A lone glutamate set beside a cluster of arginines marks the binding site on this target, a 3-hydroxyacyl-[acyl-carrier-protein] dehydratase from Eubacteriales. The binder is a nanobody.

Target sequence: MVPAEDVLTLLPHRAPMLMVDRVLELREDGCTALKNISHSEPCFQGHFPGNPIFPGVLIIEALAQTCALWLNRDGSGMLPIFAGIASASFRRKVQPGDRLTLSARFVSERKGFYTFRTEAAVEGQCACQAELVVCYKDA

Starting nanobody: QVQLVESGGGLVQVGGSLRLSCVVSGSISDYVSMGWYRQAPGKRREMVADIDSWGDTYYAGSVKGRFTISRDNAKKTSYLQMNNVKPEDTGVYYCRLLGSSPYWGQGTQVTVSS

Co-folded model of the target and the binder:
Amino acid sequence: MVPAEDVLTLLPHRAPMLMVDRVLELREDGCTALKNISHSEPCFQGHFPGNPIFPGVLIIEALAQTCALWLNRDGSGMLPIFAGIASASFRRKVQPGDRLTLSARFVSERKGFYTFRTEAAVEGQCACQAELVVCYKDA
Amino acid sequence: QVQLVESGGGLVQVGGSLRLSCVVSGSISDYVSMGWYRQAPGKRREMVADIDSWGDTYYAGSVKGRFTISRDNAKKTSYLQMNNVKPEDTGVYYCRLLGSSPYWGQGTQVTVSS
């Protein structure tokens, strides 16, 4: 049994691409995870100078990694490959100091392609909704 | 800061009904997921019902068909309608918004008696 807090065991991602700081909950139908948004994030040097806003595409990456946590929950070790974004909506800015809670709920699977409904929120405020597709293949 | 206040718990006889409410103070998004969890003495907290940001509902197998989650965004309130209650439904019920955890409040006690 793999501990829920062991992100490095559940994900193949490493720095600087690893986005998930902690697994909060691992359920039969999904996963909740956490990312703290630091002033130290390299993206803030360019996005945007003097006006730090966490890029929406990095929120999407963090959500995809949350899907991967669920896919790897049994320790199978297959490589999760981002296959699609069926929809994405960005509802509010994410900025330094925010604690971003990431949620992925499994919807369906077909031929190794897994569809998830995902959501990112800060203190009860939705930052992003997205429907994501991940291909789960042998490494 | 968002605060959640559960209410509506109490004593209910087997087969009876009870409606729990969760009022949210502060600003919340219409699109954030809301849920209900419960904890019986000596057991881990478990998900009971969830309404996602698309408005779809999900239920634990043990309550499916008996419990209904709903939300009223104008009142910032989530409801859990508990019908045909069973002794195993006894516990403290907590509501949750995505991003308002990991801190659990006091909850509301539900006790099912024969």

Every structure and every change in binding here comes from computation, not experiment. Numbering is sequential along each chain, with no antibody scheme. Substitutions are always in the nanobody, and target residues are labelled as such. Each variant is built on and compared with the template, the best design so far.

## Variant 1: positions 28 and 53

Problem: In CDR1, I28 grazes target G124 and Q125; in CDR2, S53 hydrogen-bonds to target E119 and Q129. What does I28N/S53K do?

Solution: Predicted binding is reduced, and no reliable pose emerges. Lysine may be too long to replace serine's close hydrogen bonds.

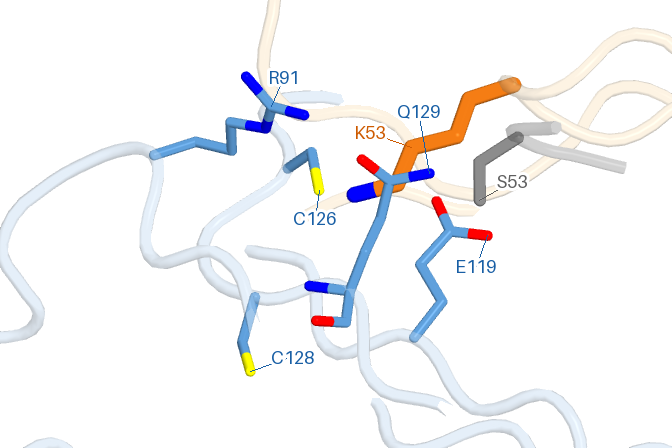
S53K overlaid on the template pose near target E119 and Q129, with the old side chain gray, the new orange and target residues blue. Throughout, dashed lines are the polar contacts of just the one model drawn; the description keeps to bonds found in a majority of the models.

## Variant 2: all three loops

Problem: Y31 rests against target R91, Y58 against target R105, and CDR3's L97 against target G124. How does Y31E/Y58D/L97H fare?

Solution: The modelled interface deteriorates, leaving the pose uncertain. Acids might pair with arginines, but perhaps cannot replace the broad surface of tyrosine rings.

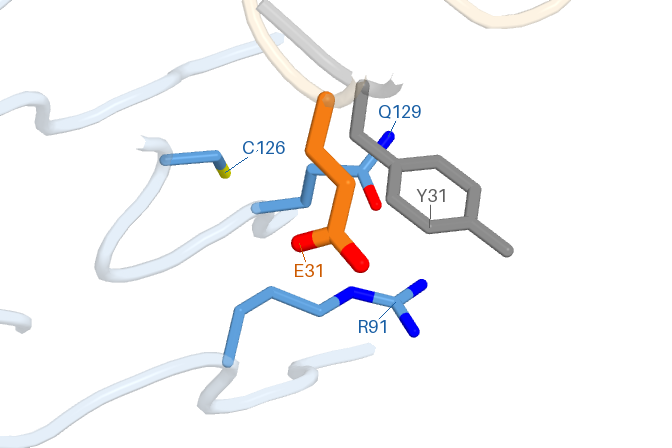
Y31E overlaid near target R91.

## Variant 3: positions 28, 52 and 54

Problem: I28 is peripheral, D52 forms a salt bridge with target R117, and W54 covers target R117, T118, Q129 and A130. What follows from I28L/D52E/W54Q?

Solution: The set is predicted to weaken binding. No placement is trustworthy, but losing the large indole is a plausible cause.

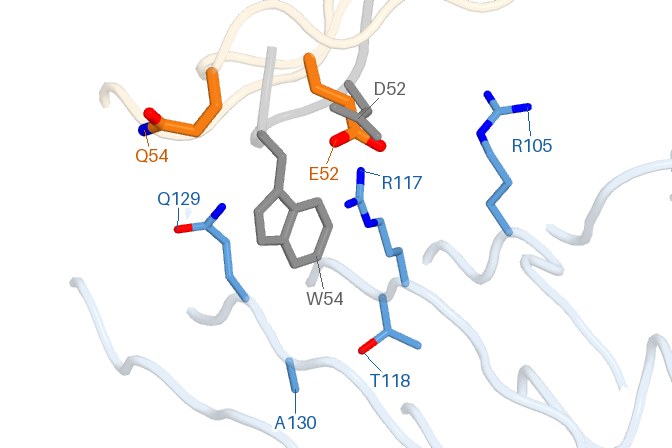
W54Q and D52E overlaid near target R105, R117 and Q129.

## Variant 4: light contacts

Problem: Y31 leans on target R91, while I28 and CDR3's G99 only brush the target loop around G124. What about I28S/Y31D/G99T?

Solution: Predicted binding is reduced, with no clear pose. Lost CDR1 packing or a stiffer CDR3 could be responsible.

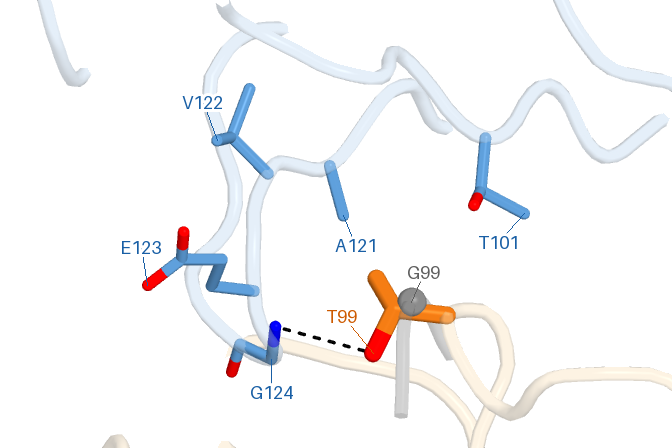
G99T near target E123 and G124.

## Variant 5: CDR3

Problem: L98 lies across target T101, S103, E119 and A121, and the backbone of S101 hydrogen-bonds to target R99. Does L98R/S101G suit this surface?

Solution: The modelled interface deteriorates and the pose becomes doubtful. Arginine probably fits poorly over these mostly small, uncharged residues.

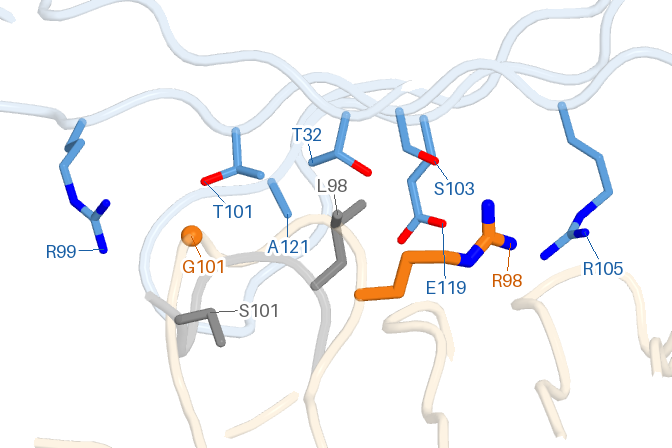
L98R and S101G overlaid near target R99, T101 and A121.

## Variant 6: positions 32 and 98

Problem: V32 touches target G124, and L98 covers the patch around target A121. What does V32Y/L98Q bring?

Solution: It is predicted to weaken binding, without a dependable pose. Tyrosine may crowd the loop, and glutamine gives up nonpolar packing.

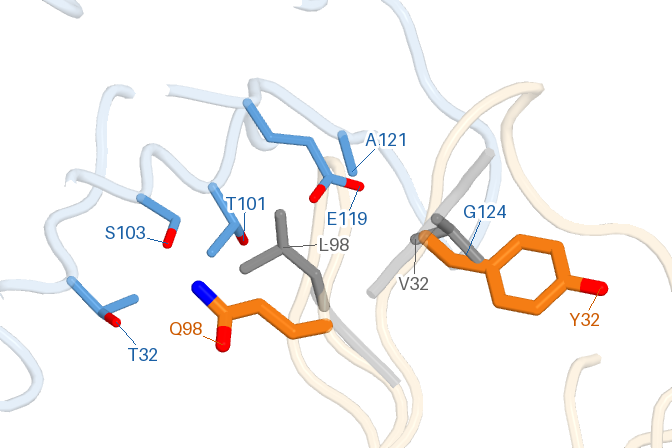
L98Q and V32Y overlaid near target A121 and G124.

## Variant 7: positions 33 and 101

Problem: CDR1's S33 hydrogen-bonds to target E119 through side chain and backbone, while S101 bonds to target R99. How does S33R/S101G compare?

Solution: Predicted binding is greatly improved, and this becomes the template. R33 keeps the backbone bond and forms a salt bridge with target E25, despite nearby target R27 and R105. G101 makes no lasting contact. The pose shifts, letting I28 pack against target Q125 and D30 pair with target R91. The arginine's reach is the likelier explanation, though it is not tested alone.

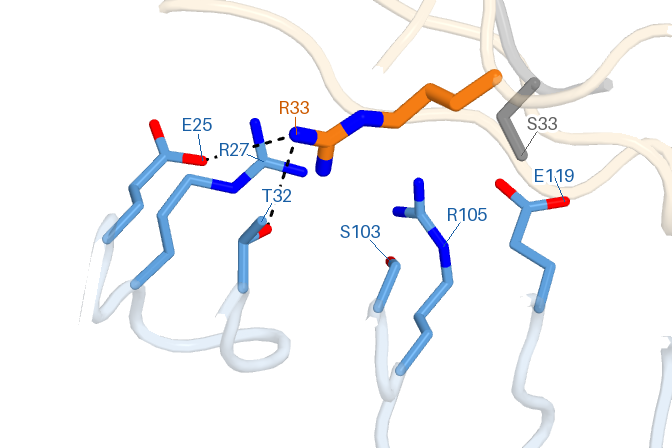
S33R among target E25, R27, R105 and E119.

## Variant 8: positions 28, 58 and 100

Problem: I28 meets target Q125, Y58 now lies on target R27, E28 and D29, and S100 skims target E123 and G124. What happens with I28S/Y58R/S100E?

Solution: The modelled interface deteriorates sharply, and no credible pose remains. Both new charges may face like charges, and serine offers little packing.

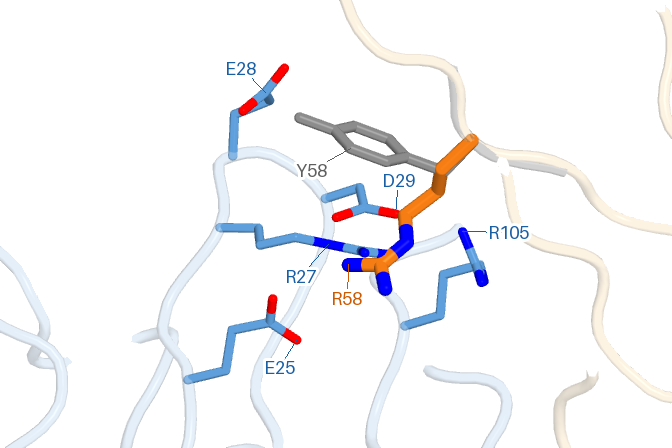
Y58R overlaid near target R27, E28 and D29.

## Variant 9: positions 31, 52 and 98

Problem: Y31 now scarcely reaches the target, D52 pairs with target R105 near target E119, and L98 contacts target T101 and G124. How does Y31L/D52W/L98Y fare?

Solution: Predicted binding is greatly reduced, with the pose unresolved. The two new aromatics may be too bulky.

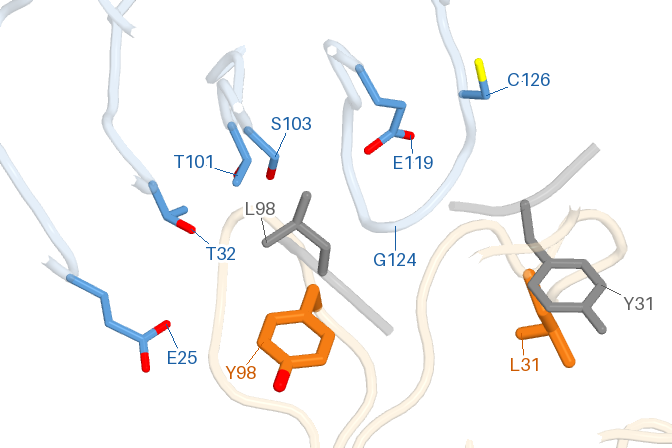
L98Y and Y31L near target T101, G124 and C126.

## Variant 10: positions 34 and 52

Problem: M34 has no stable target contact; D52 sits between attraction to target R105 and repulsion from target E119. What does M34V/D52N change?

Solution: The modelled interface improves, and both substitutions are carried forward. N52 only grazes those residues, and V34 stays out of contact. D50 also loses its bridge to target R105, but T57 gains a backbone hydrogen bond there. Relieving repulsion may outweigh the lost bridges, although valine could contribute indirectly.

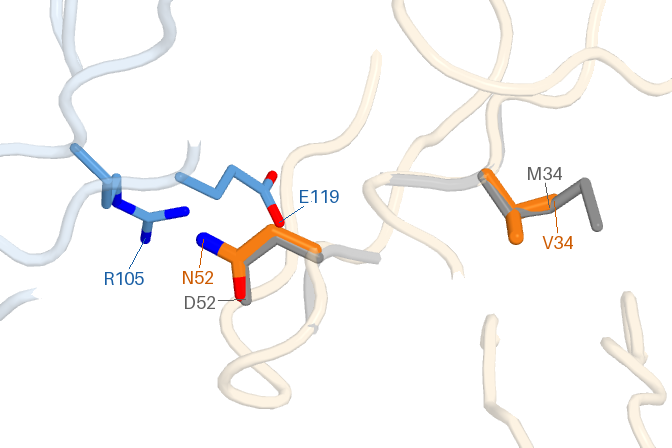
D52N and M34V, with target R105 and E119.

## Variant 11: positions 27, 28 and 101

Problem: S27 and G101 lack steady contacts, and I28 rests on target Q125. What comes of S27P/I28V/G101E?

Solution: The trio is predicted to strengthen binding and becomes the template. P27 brushes target Q125. V28 packs against target R91, Q125 and C126, bonding backbone to backbone with C126, and Y31 settles on target R91, C126 and Q129. E101 forms a salt bridge with target R99. Better CDR1 fit and the new charge pair may both help.

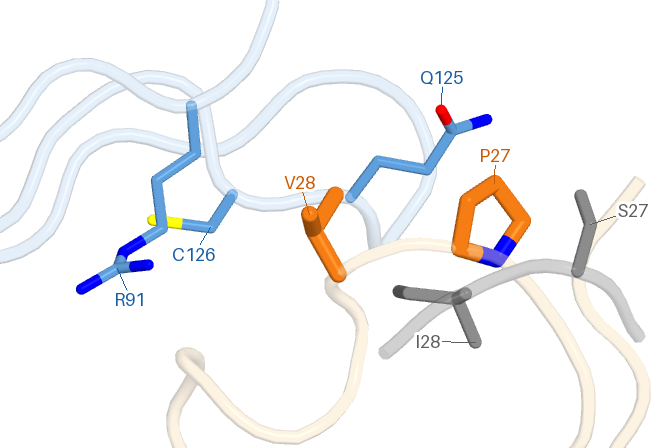
I28V and S27P near target R91, Q125 and C126, with the old binder overlaid on the new pose.

## Variant 12: positions 29 and 50

Problem: S29 grazes target G124, and CDR2's D50 pairs with target R27 near target D29. What about S29N/D50Y?

Solution: Predicted binding is reduced substantially, and the nanobody cannot be placed reliably. Tyrosine removes the charge pair and may crowd its neighbours.

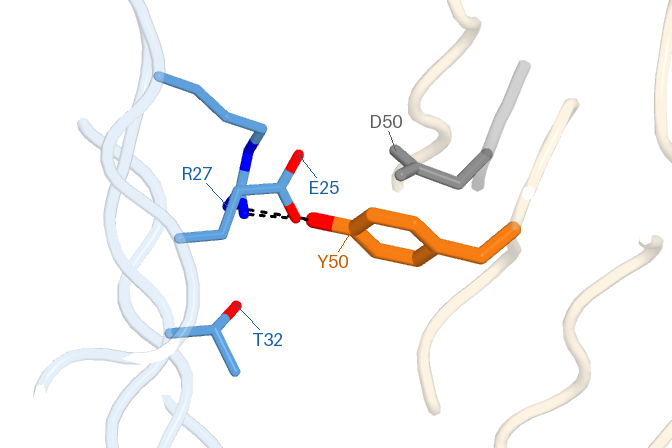
D50Y near target E25 and R27.

## Variant 13: positions 57, 98 and 99

Problem: T57's backbone bonds to target R105, G99's to target E123 and G124, and L98 covers the patch around target A121. What does T57I/L98Q/G99L do?

Solution: The modelled interface deteriorates badly. The pose shifts: I57 loses contact, Q98 moves to target L24, and L99 loses the backbone bonds. CDR3 probably needs glycine's flexibility and leucine's packing to stay seated.

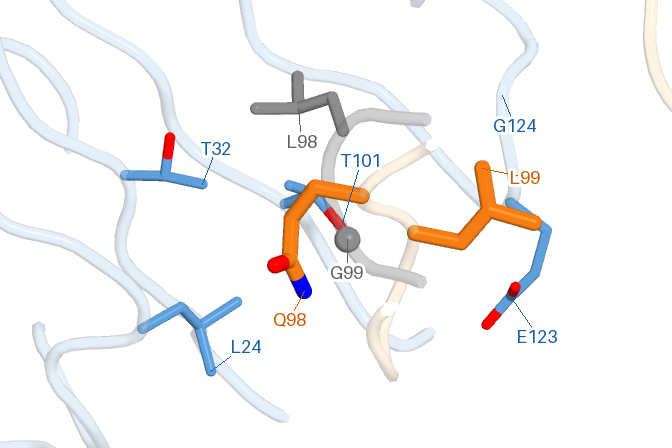
L98Q and G99L near target L24, T101 and G124, with the old binder overlaid on the new pose.

## Variant 14: CDR2

Problem: W54 spans target R117, T118, E119, Q129 and A130; D56 touches target R105 and pairs with target R117. How does W54F/D56S compare?

Solution: It is predicted to weaken binding severely, leaving no convincing pose. A smaller ring and a missing charge could each matter.

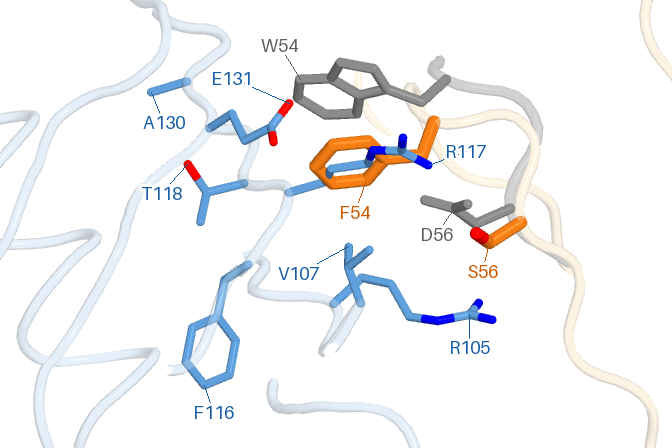
W54F and D56S overlaid near target R105, R117 and A130.

## Variant 15: CDR2 with glycine

Problem: W54 and D56 both engage target R117. Does W54F/D56G behave differently?

Solution: Predicted binding is again greatly reduced, and the pose is undetermined. Both variants shrink the ring and remove the acid, so these effects remain inseparable.

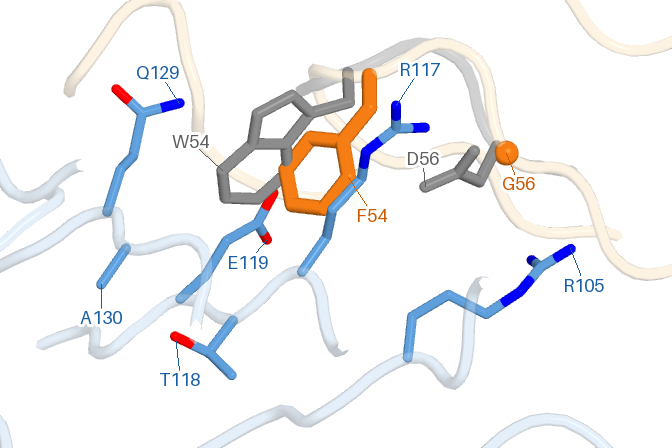
W54F and D56G overlaid near target R105, R117 and Q129.

## Variant 16: positions 31 and 56

Problem: Y31 lies on target R91, C126 and Q129, and D56 bridges to target R117. What follows from Y31L/D56E?

Solution: Predicted binding is essentially unchanged, and the template stays. E56 preserves the bridge, suggesting that charge matters more than length. L31 loses contact and V28 leaves target Q125 and C126, but D30 pairs with target R91, perhaps compensating.

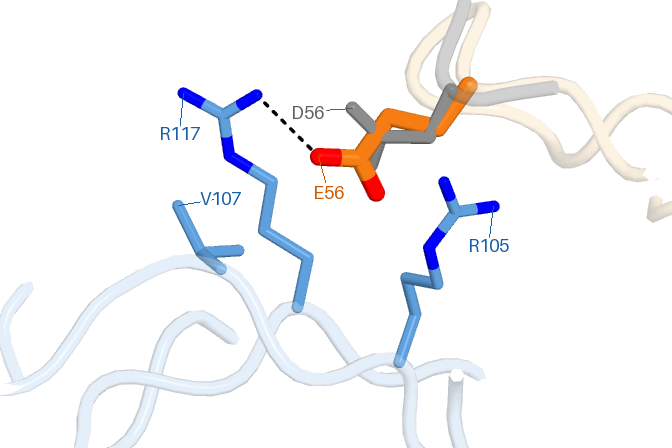
D56E beside target R105 and R117.

## Variant 17: positions 31, 33 and 52

Problem: Y31 packs around target C126, R33 engages target E25, T32 and E119, and N52 lightly touches target R105, R117 and E119. How does Y31F/R33L/N52D fare?

Solution: The modelled interface deteriorates markedly. F31 loses contact, L33 keeps only the backbone bond to target E119, and D52 regains both its bridge and its repulsion. Since variant 16 tolerates losing Y31, positions 33 and 52 are the likelier causes.

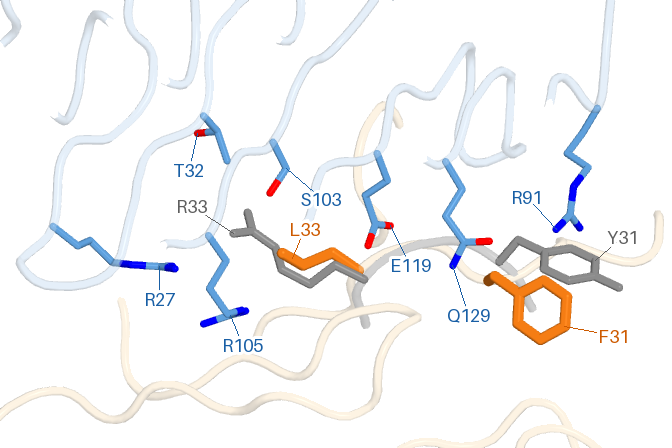
R33L and Y31F near target T32, R91 and E119.

## What the target wants

The best design is variant 11, carrying S27P/I28V/S33R/M34V/D52N/S101E. Its interface is modelled with confidence, and its predicted binding is greatly improved over the start.

Final nanobody: QVQLVESGGGLVQVGGSLRLSCVVSGPVSDYVRVGWYRQAPGKRREMVADINSWGDTYYAGSVKGRFTISRDNAKKTSYLQMNNVKPEDTGVYYCRLLGSEPYWGQGTQVTVSS

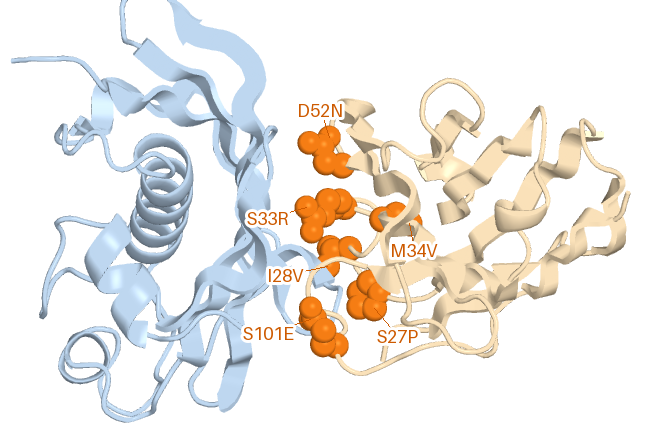
The final complex, with the target pale blue, the nanobody pale orange and side chains that differ from the start as orange spheres.

Substitutions come in groups, so individual preferences are inferred. The predictions favor arginine at 33, reaching target E25, and acids at 50, 56 and 101, facing target R27, R117 and R99. Around target E119, they favor a small hydrogen-bonding serine at 53 and neutral asparagine at 52.

Packing appears to rest on W54 over the target strands, L98 over target T101 and A121, and Y58 along target R27 to D29, with G99 allowing close backbone bonds. V28 and Y31 add contacts but seem more negotiable.

The predictions argue against shrinking W54, replacing L98 with polar or larger residues, adding bulk at 50, 52 or 99, and removing the charge at 33 or 56.